# Designing a nanobody against a Thermofilum DUF4258 protein

The target is a DUF4258 domain-containing protein from Thermofilum adornatum, and the binder is a nanobody.

Target sequence: MIKKKLVFTKHAREAIVKRELDAESILNAILAPDELFWDRRSGCMVAIKKDDLALIVVYEVTNEKFRVVTAFKSSKLVKLIRSKLSKGFWVKIQ

Starting nanobody: QVQLVESGGGLVQAGGSLRLSCAASGFTVRLDNMHWYRQAPGKEREWVAAIQRRDGGTHYADSVKGRFTISRDNAKNTVYLQMNSLKPEDTAVYYCNVLRKISPGVYETYWGQGTQVTVSS

Folding the sequences together gives this model.
Amino acid sequence: MIKKKLVFTKHAREAIVKRELDAESILNAILAPDELFWDRRSGCMVAIKKDDLALIVVYEVTNEKFRVVTAFKSSKLVKLIRSKLSKGFWVKIQ
Amino acid sequence: QVQLVESGGGLVQAGGSLRLSCAASGFTVRLDNMHWYRQAPGKEREWVAAIQRRDGGTHYADSVKGRFTISRDNAKNTVYLQMNSLKPEDTAVYYCNVLRKISPGVYETYWGQGTQVTVSS
Repeated sequence: MIKKKLVFTKHAREAIVKRELDAESILNAILAPDELFWDRRSGCMVAIKKDDLALIVVYEVTNEKFRVVTAFKSSKLVKLIRSKLSKGFWVKIQ
Repeated sequence: QVQLVESGGGLVQAGGSLRLSCAASGFTVRLDNMHWYRQAPGKEREWVAAIQRRDGGTHYADSVKGRFTISRDNAKNTVYLQMNSLKPEDTAVYYCNVLRKISPGVYETYWGQGTQVTVSS
């Protein structure tokens, strides 16, 4: 049996309500991302799930939990990734 | 205590069928959304299907739509994945998964050790 906590910061909870996101879509992005990056400024993982709009999830991971810092959707995924890579902010993991 | 036990995997020829089971304990499957994921060796984990809590609405990944059917038996507290028209690309370990809310902003996600499906050409 495998168990892991999924916890949301105060900011992430507010973002989810404001942006009409749900915890299951966020977990799915974490568990089965289309692209995965590490943000060297914050130390967070950045999981991307592609759909009609891309879902971007910024989170921390330990052996015991996923801690979601924020999540948002973007219609300009290619531009976003290119900007973050060119600035050296994101490192591609997968 | 929550437990999920996947079973029903095996070796099958392309075009064949298998039915996977996910026996749950420690919670009532009707009251939570239930999911299937799969992972082949050397590949990333893939979401496969979901059945919504209460009303039983179903959702599928494009790669399995029309071939796979998720269902549940509330009396047996079990979720199923009927897999038809199997392809070699369906070869993977299949996991069932639940995300349960514990308190505001705190969830726990669970799955078992999985069941192996191997589709030969």

The site combines a strand, around target K4 to F8, with a helical face carrying A23, E24, L27, N28 and L31. The nanobody's CDR3 pairs with the strand, while CDR1, CDR3 and the framework meet the helix. Numbering is sequential along each chain, with no antibody scheme, and every mutation is in the nanobody.

All structures here are modeled, and every binding outcome is a prediction drawn from those models, with nothing measured. The starting design is the first lead.

1. Problem: What is the expected binding outcome of L99P/P104I, both in CDR3, relative to the current lead? Solution: Likely much impaired. L99 rests against target L6, A23, E24 and L27, while P104 only grazes target R13. The mutant has no reliable modeled placement. Proline at 99 may shrink a central hydrophobic contact and distort the backbone, though the two mutations are not separated here.

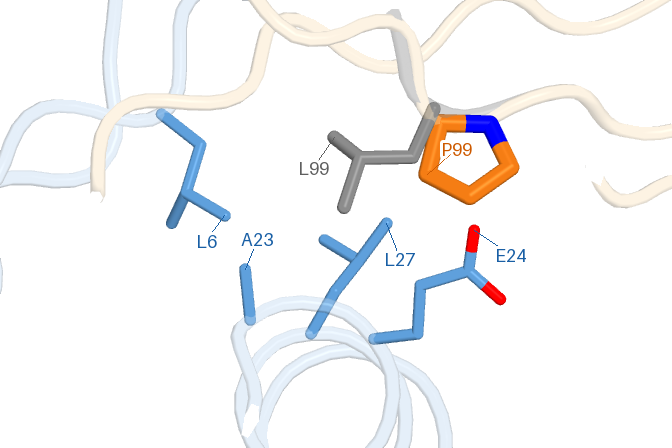
L99P, overlaid on the earlier pose, with the old side chain gray, the new one orange and target L6, A23, E24 and L27 blue. Each close-up shows one of several predicted models, with close polar atoms joined by dashes; the text counts only contacts that most of the models share.

2. Problem: If H35Y/Y107R were built, would it beat the current lead? Solution: Probably not; it is predicted to fall far short. H35 in CDR1 hydrogen-bonds to target E24. Y107 in CDR3 pairs its backbone with target L6 and lies against L6, F8 and A23. The mutant finds no convincing pose. Tyrosine may be too bulky at 35, or arginine may suit that greasy patch poorly.

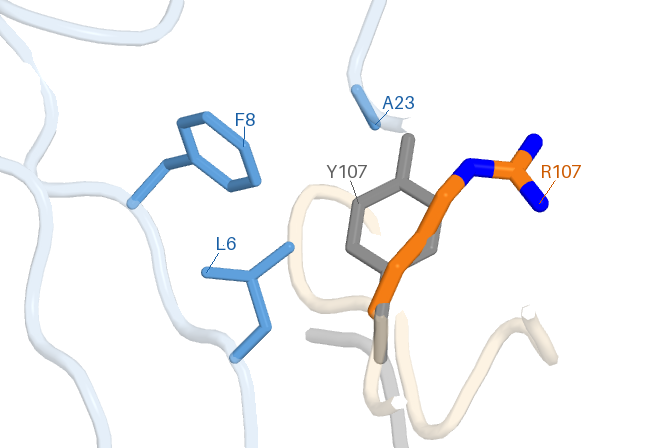
Y107R, overlaid on the earlier pose, with target L6, F8 and A23.

3. Problem: How does E108N, in CDR3, alter the interaction? Solution: It is predicted to be sharply diminished. E108 lies against target K5, and with asparagine the model cannot settle on a complex. Losing a negative charge beside a lysine-rich strand may contribute, but this one contact hardly explains so large a drop.

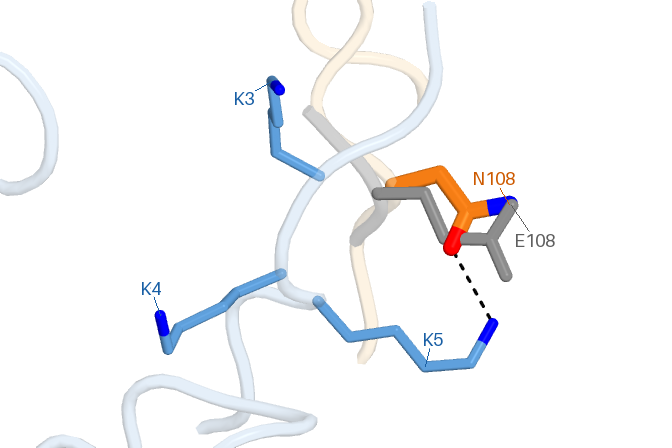
E108N with target K3, K4 and K5.

4. Problem: What binding is expected from L99W/V106M, both in CDR3? Solution: Likely far weaker than the current lead's. V106 only brushes target L6 and V7, whereas L99 sits between strand and helix. No dependable pose emerges. Tryptophan may overfill the space that leucine occupies, although methionine could share the blame.

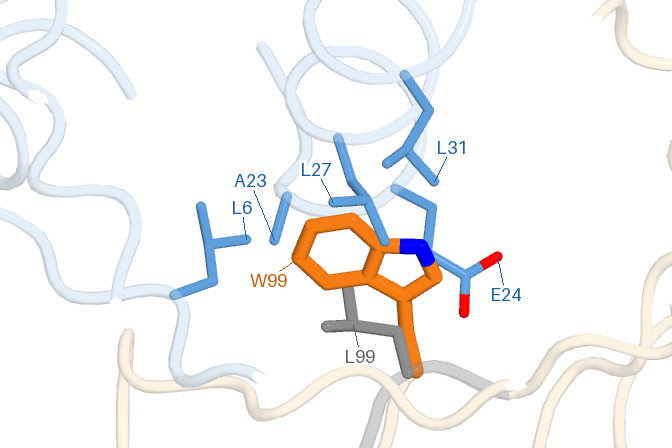
L99W, overlaid on the earlier pose, with target L6, A23, E24, L27 and L31.

5. Problem: Would H35R/P104I be expected to outdo the current lead? Solution: Most likely, yes, and it becomes the lead. The hydrogen bond from position 35 to target E24 turns into a salt bridge, and binder E108 gains another with target K3. I104, like the proline, only skims target R13. Charge pairing is a plausible explanation, but neither mutation is tested alone.

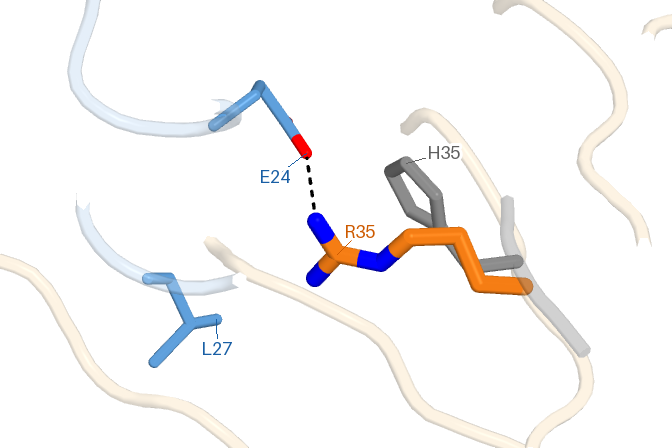
H35R with target E24 and L27.

6. Problem: How does V106I, in CDR3, change the interaction? Solution: It is predicted to leave it about the same, so the lead stays. Valine lightly touches target L6 and V7, and isoleucine just reaches L6. The extra carbon apparently finds little to bury at this peripheral position.

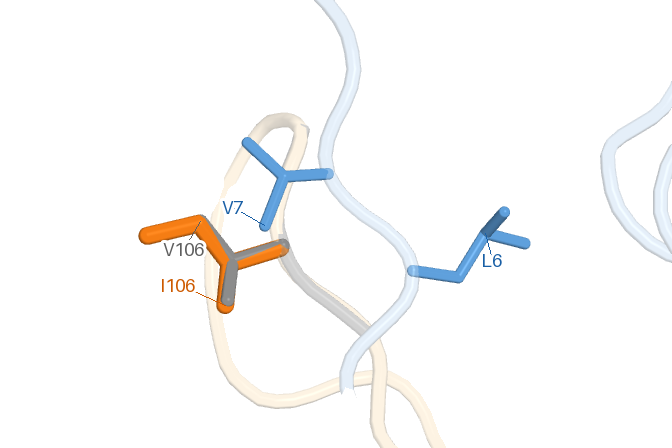
V106I with target L6 and V7.

7. Problem: What is the expected outcome of G105Q/V106S, in CDR3? Solution: Binding is predicted to be severely impaired. G105 makes a backbone hydrogen bond with target F8, and the mutant cannot be placed with confidence. The loop may need glycine's flexibility here, or serine may support the strand shape less well than branched valine.

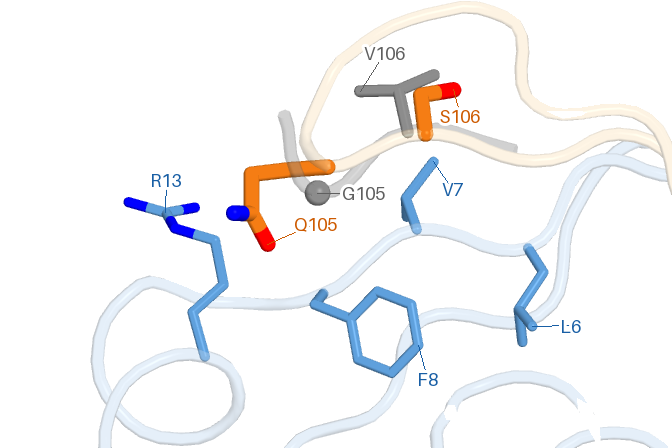
G105Q/V106S with target L6, V7, F8 and R13.

8. Problem: If R35V, in CDR1, were built, would it beat the current lead? Solution: Probably not; it is predicted to trail by a wide margin. Valine cannot keep the salt bridge to target E24, and the modeled complex becomes unreliable. Histidine and arginine can both donate a hydrogen bond to that glutamate, suggesting that it needs a polar partner here.

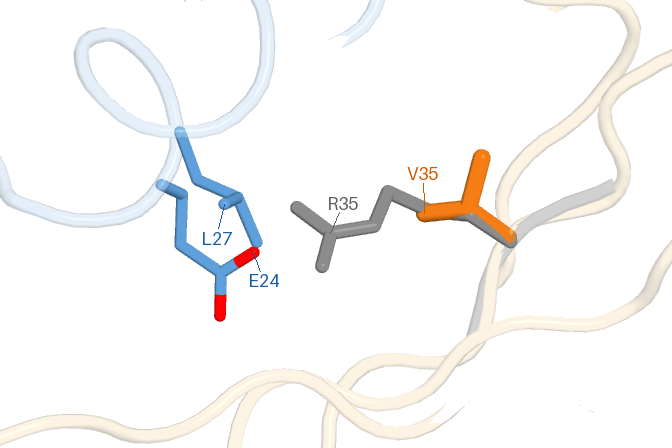
R35V, overlaid on the earlier pose, with target E24 and L27.

9. Problem: How does E108N affect the interaction now that the lead carries H35R/P104I? Solution: It is predicted to be diminished. Position 108 trades its salt bridge and packing with target K3 for a hydrogen bond to K5. Binder T109 gains a hydrogen bond to the target K4 backbone but stops packing against that residue. The exchange seems unfavorable in this setting, though milder than in the starting design.

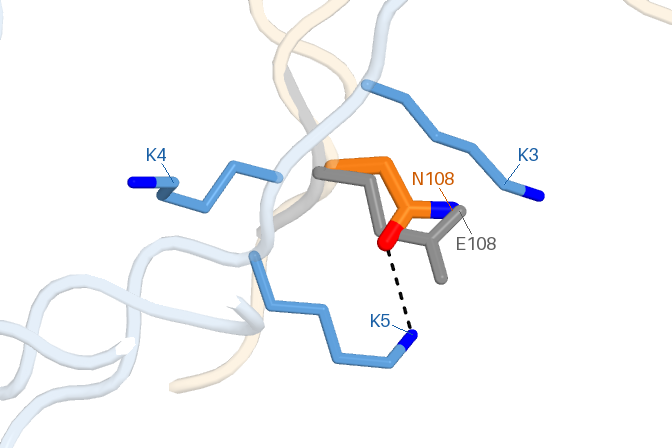
E108N with target K3, K4 and K5.

10. Problem: What binding is expected from N97R, at the base of CDR3? Solution: Likely much weaker than the current lead's. N97 scarcely meets target L27 and L31, while arginine forms a salt bridge with E24. However, binder N33 loses its contacts with E24, and framework Y37 loses its hydrogen bond to target N28. A second arginine beside R35 may crowd the helix, costing more than the new bridge provides.

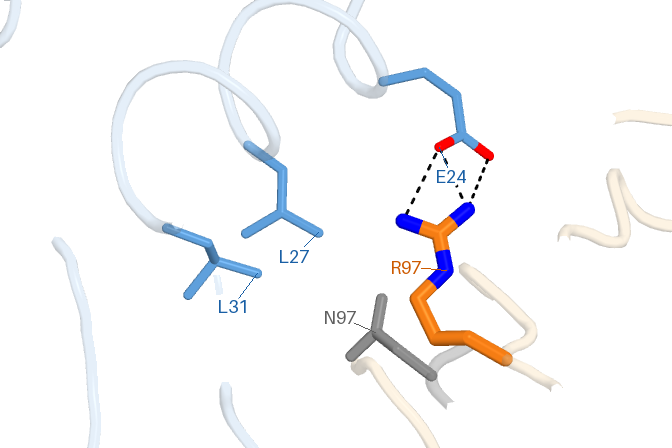
N97R with target E24, L27 and L31.

11. Problem: If T109I, in CDR3, were built, would it beat the current lead? Solution: Most likely, yes; it is predicted to come out ahead and takes over as lead. Isoleucine keeps the backbone bond to target K4 and the packing against K4 and L27, then adds L6 and F66. Replacing a hydroxyl with more hydrocarbon appears to fill this hydrophobic pocket better, even though framework W111 loses its contacts with target I2.

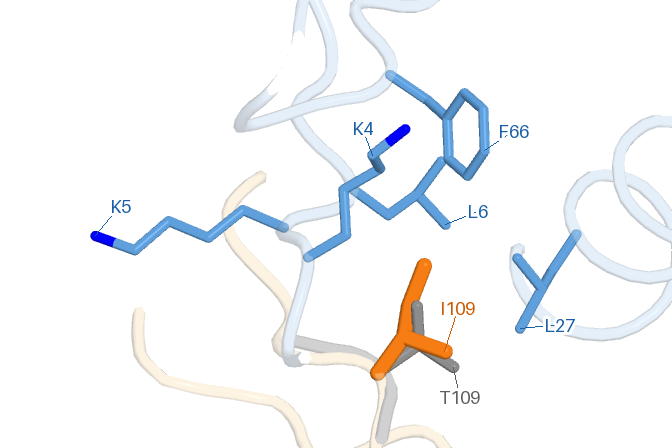
T109I with target K4, K5, L6, L27 and F66.

12. Problem: How does R35H/E108N alter the interaction? Solution: It is predicted to be essentially unchanged, and the lead stays. Salt bridges to target E24 and K3 give way to hydrogen bonds with E24 and K5. Binder I109 gains contact with target K5, while N33 loses its hydrogen bond to E24. The contacts do not fully explain the tie, but those two bridges seem dispensable with I109 present.

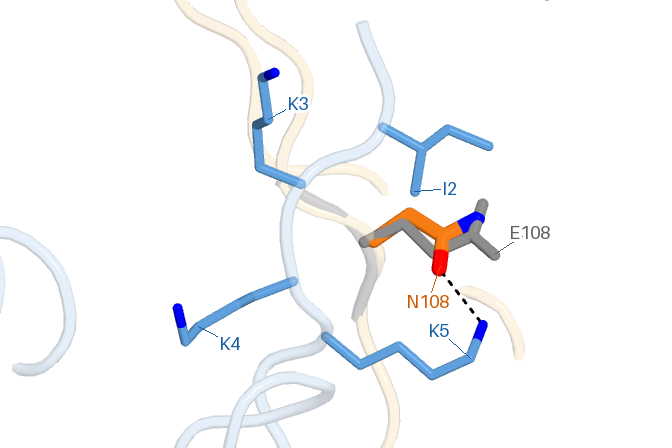
E108N with target I2, K3, K4 and K5.

13. Problem: What is the expected outcome of E108N/Y110E, both in CDR3? Solution: Binding is predicted to improve, making this the new lead. N108 again gives up target K3 and hydrogen-bonds to K5, while E110 only grazes K3, where tyrosine had packed. Binder I109 gains contact with target K5, and framework Y95 and W111 settle against target M1. E110 may preserve a negative charge near the lysines, but it forms no salt bridge, and the gain belongs to the pair.

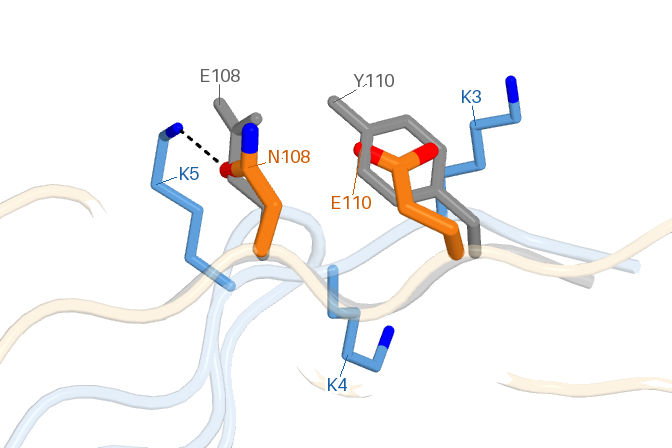
E108N/Y110E with target K3, K4 and K5.

14. Problem: If S103G/V106I, in CDR3, were built, would it beat the current lead? Solution: Probably not; they are predicted to be even, so the lead stays. Position 103 has no lasting target contact with either residue. At 106, both side chains merely brush target K5, L6 and V7, which may explain the tolerance.

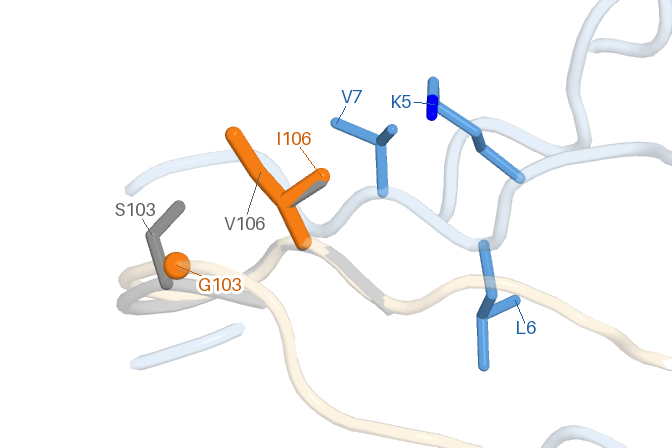
S103G/V106I with target K5, L6 and V7.

15. Problem: How does N33L/I102Y change the interaction? Solution: It is predicted to be greatly diminished. N33 in CDR1 sits against target E24, and I102 in CDR3 just reaches target K5. The mutant yields no trustworthy pose. Leucine may be a poor neighbor for the charged glutamate, or tyrosine may disturb the loop.

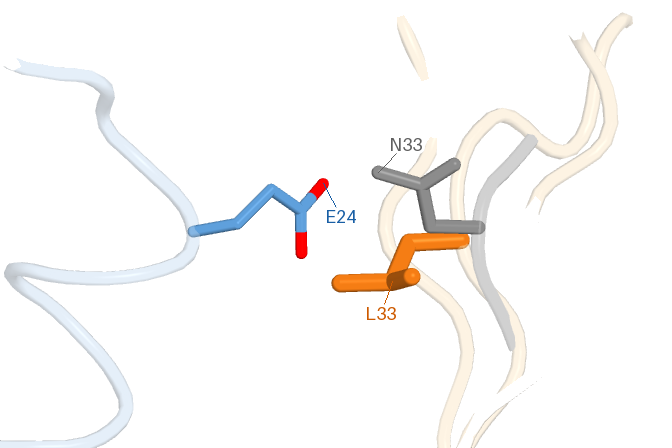
N33L, overlaid on the earlier pose, with target E24.

16. Problem: What binding is expected from N108P, in CDR3? Solution: Likely far weaker than the current lead's. Proline cannot make asparagine's hydrogen bond to target K5, and the model finds no secure placement. Its ring probably also distorts the backbone between binder Y107 and I109, both of which pair with the target strand.

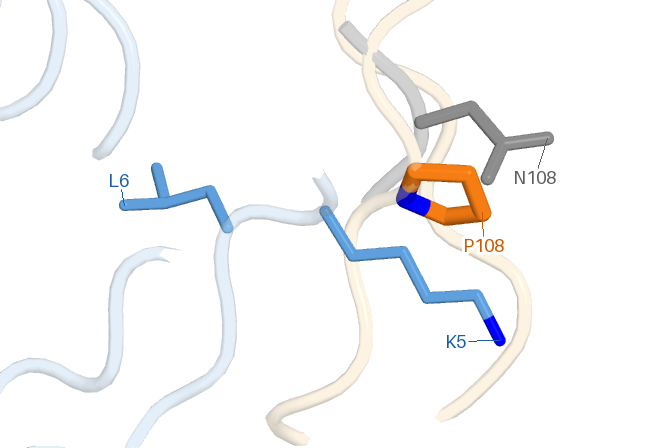
N108P with target K5 and L6.

The best design is mutant 13, carrying H35R/P104I/E108N/T109I/Y110E. It has a confidently modeled interface and is predicted to bind far better than the starting nanobody.

Final nanobody: QVQLVESGGGLVQAGGSLRLSCAASGFTVRLDNMRWYRQAPGKEREWVAAIQRRDGGTHYADSVKGRFTISRDNAKNTVYLQMNSLKPEDTAVYYCNVLRKISIGVYNIEWGQGTQVTVSS

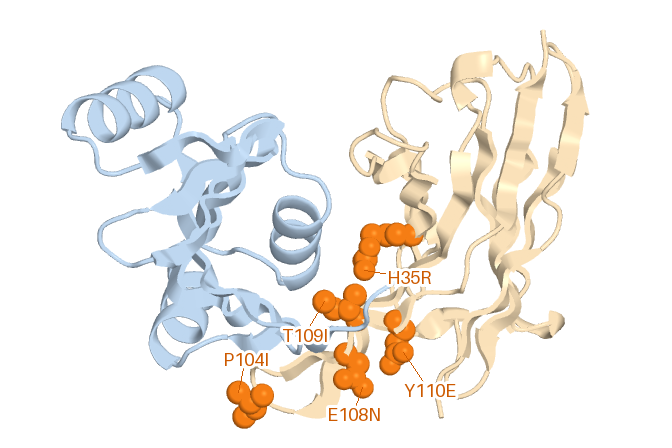
The final complex, with the target pale blue, the binder pale orange and side chains that differ from the start as orange spheres.

What does this target want from a binder? The predictions favor a CDR3 that extends its strand, with binder G105, Y107 and I109 making backbone bonds to target F8, L6 and K4. Hydrophobic side chains fill in alongside: leucine at 99, an aromatic ring at 107 and isoleucine at 109, the one improvement traced to a single mutation.

On the helix, they favor arginine or histidine at binder 35 facing target E24, with polar N33 nearby. Framework Y37 holds target N28, while Y37, R45 and W111 meet L31. Binder 103 and 106 tolerate some modest changes, and N108 is favored in the company of I109 and E110.

The predictions argue against proline at 108, valine at 35 and an extra arginine at 97. Changes at 33, 99, 105 and 107 also look risky, although each was tried only alongside another mutation.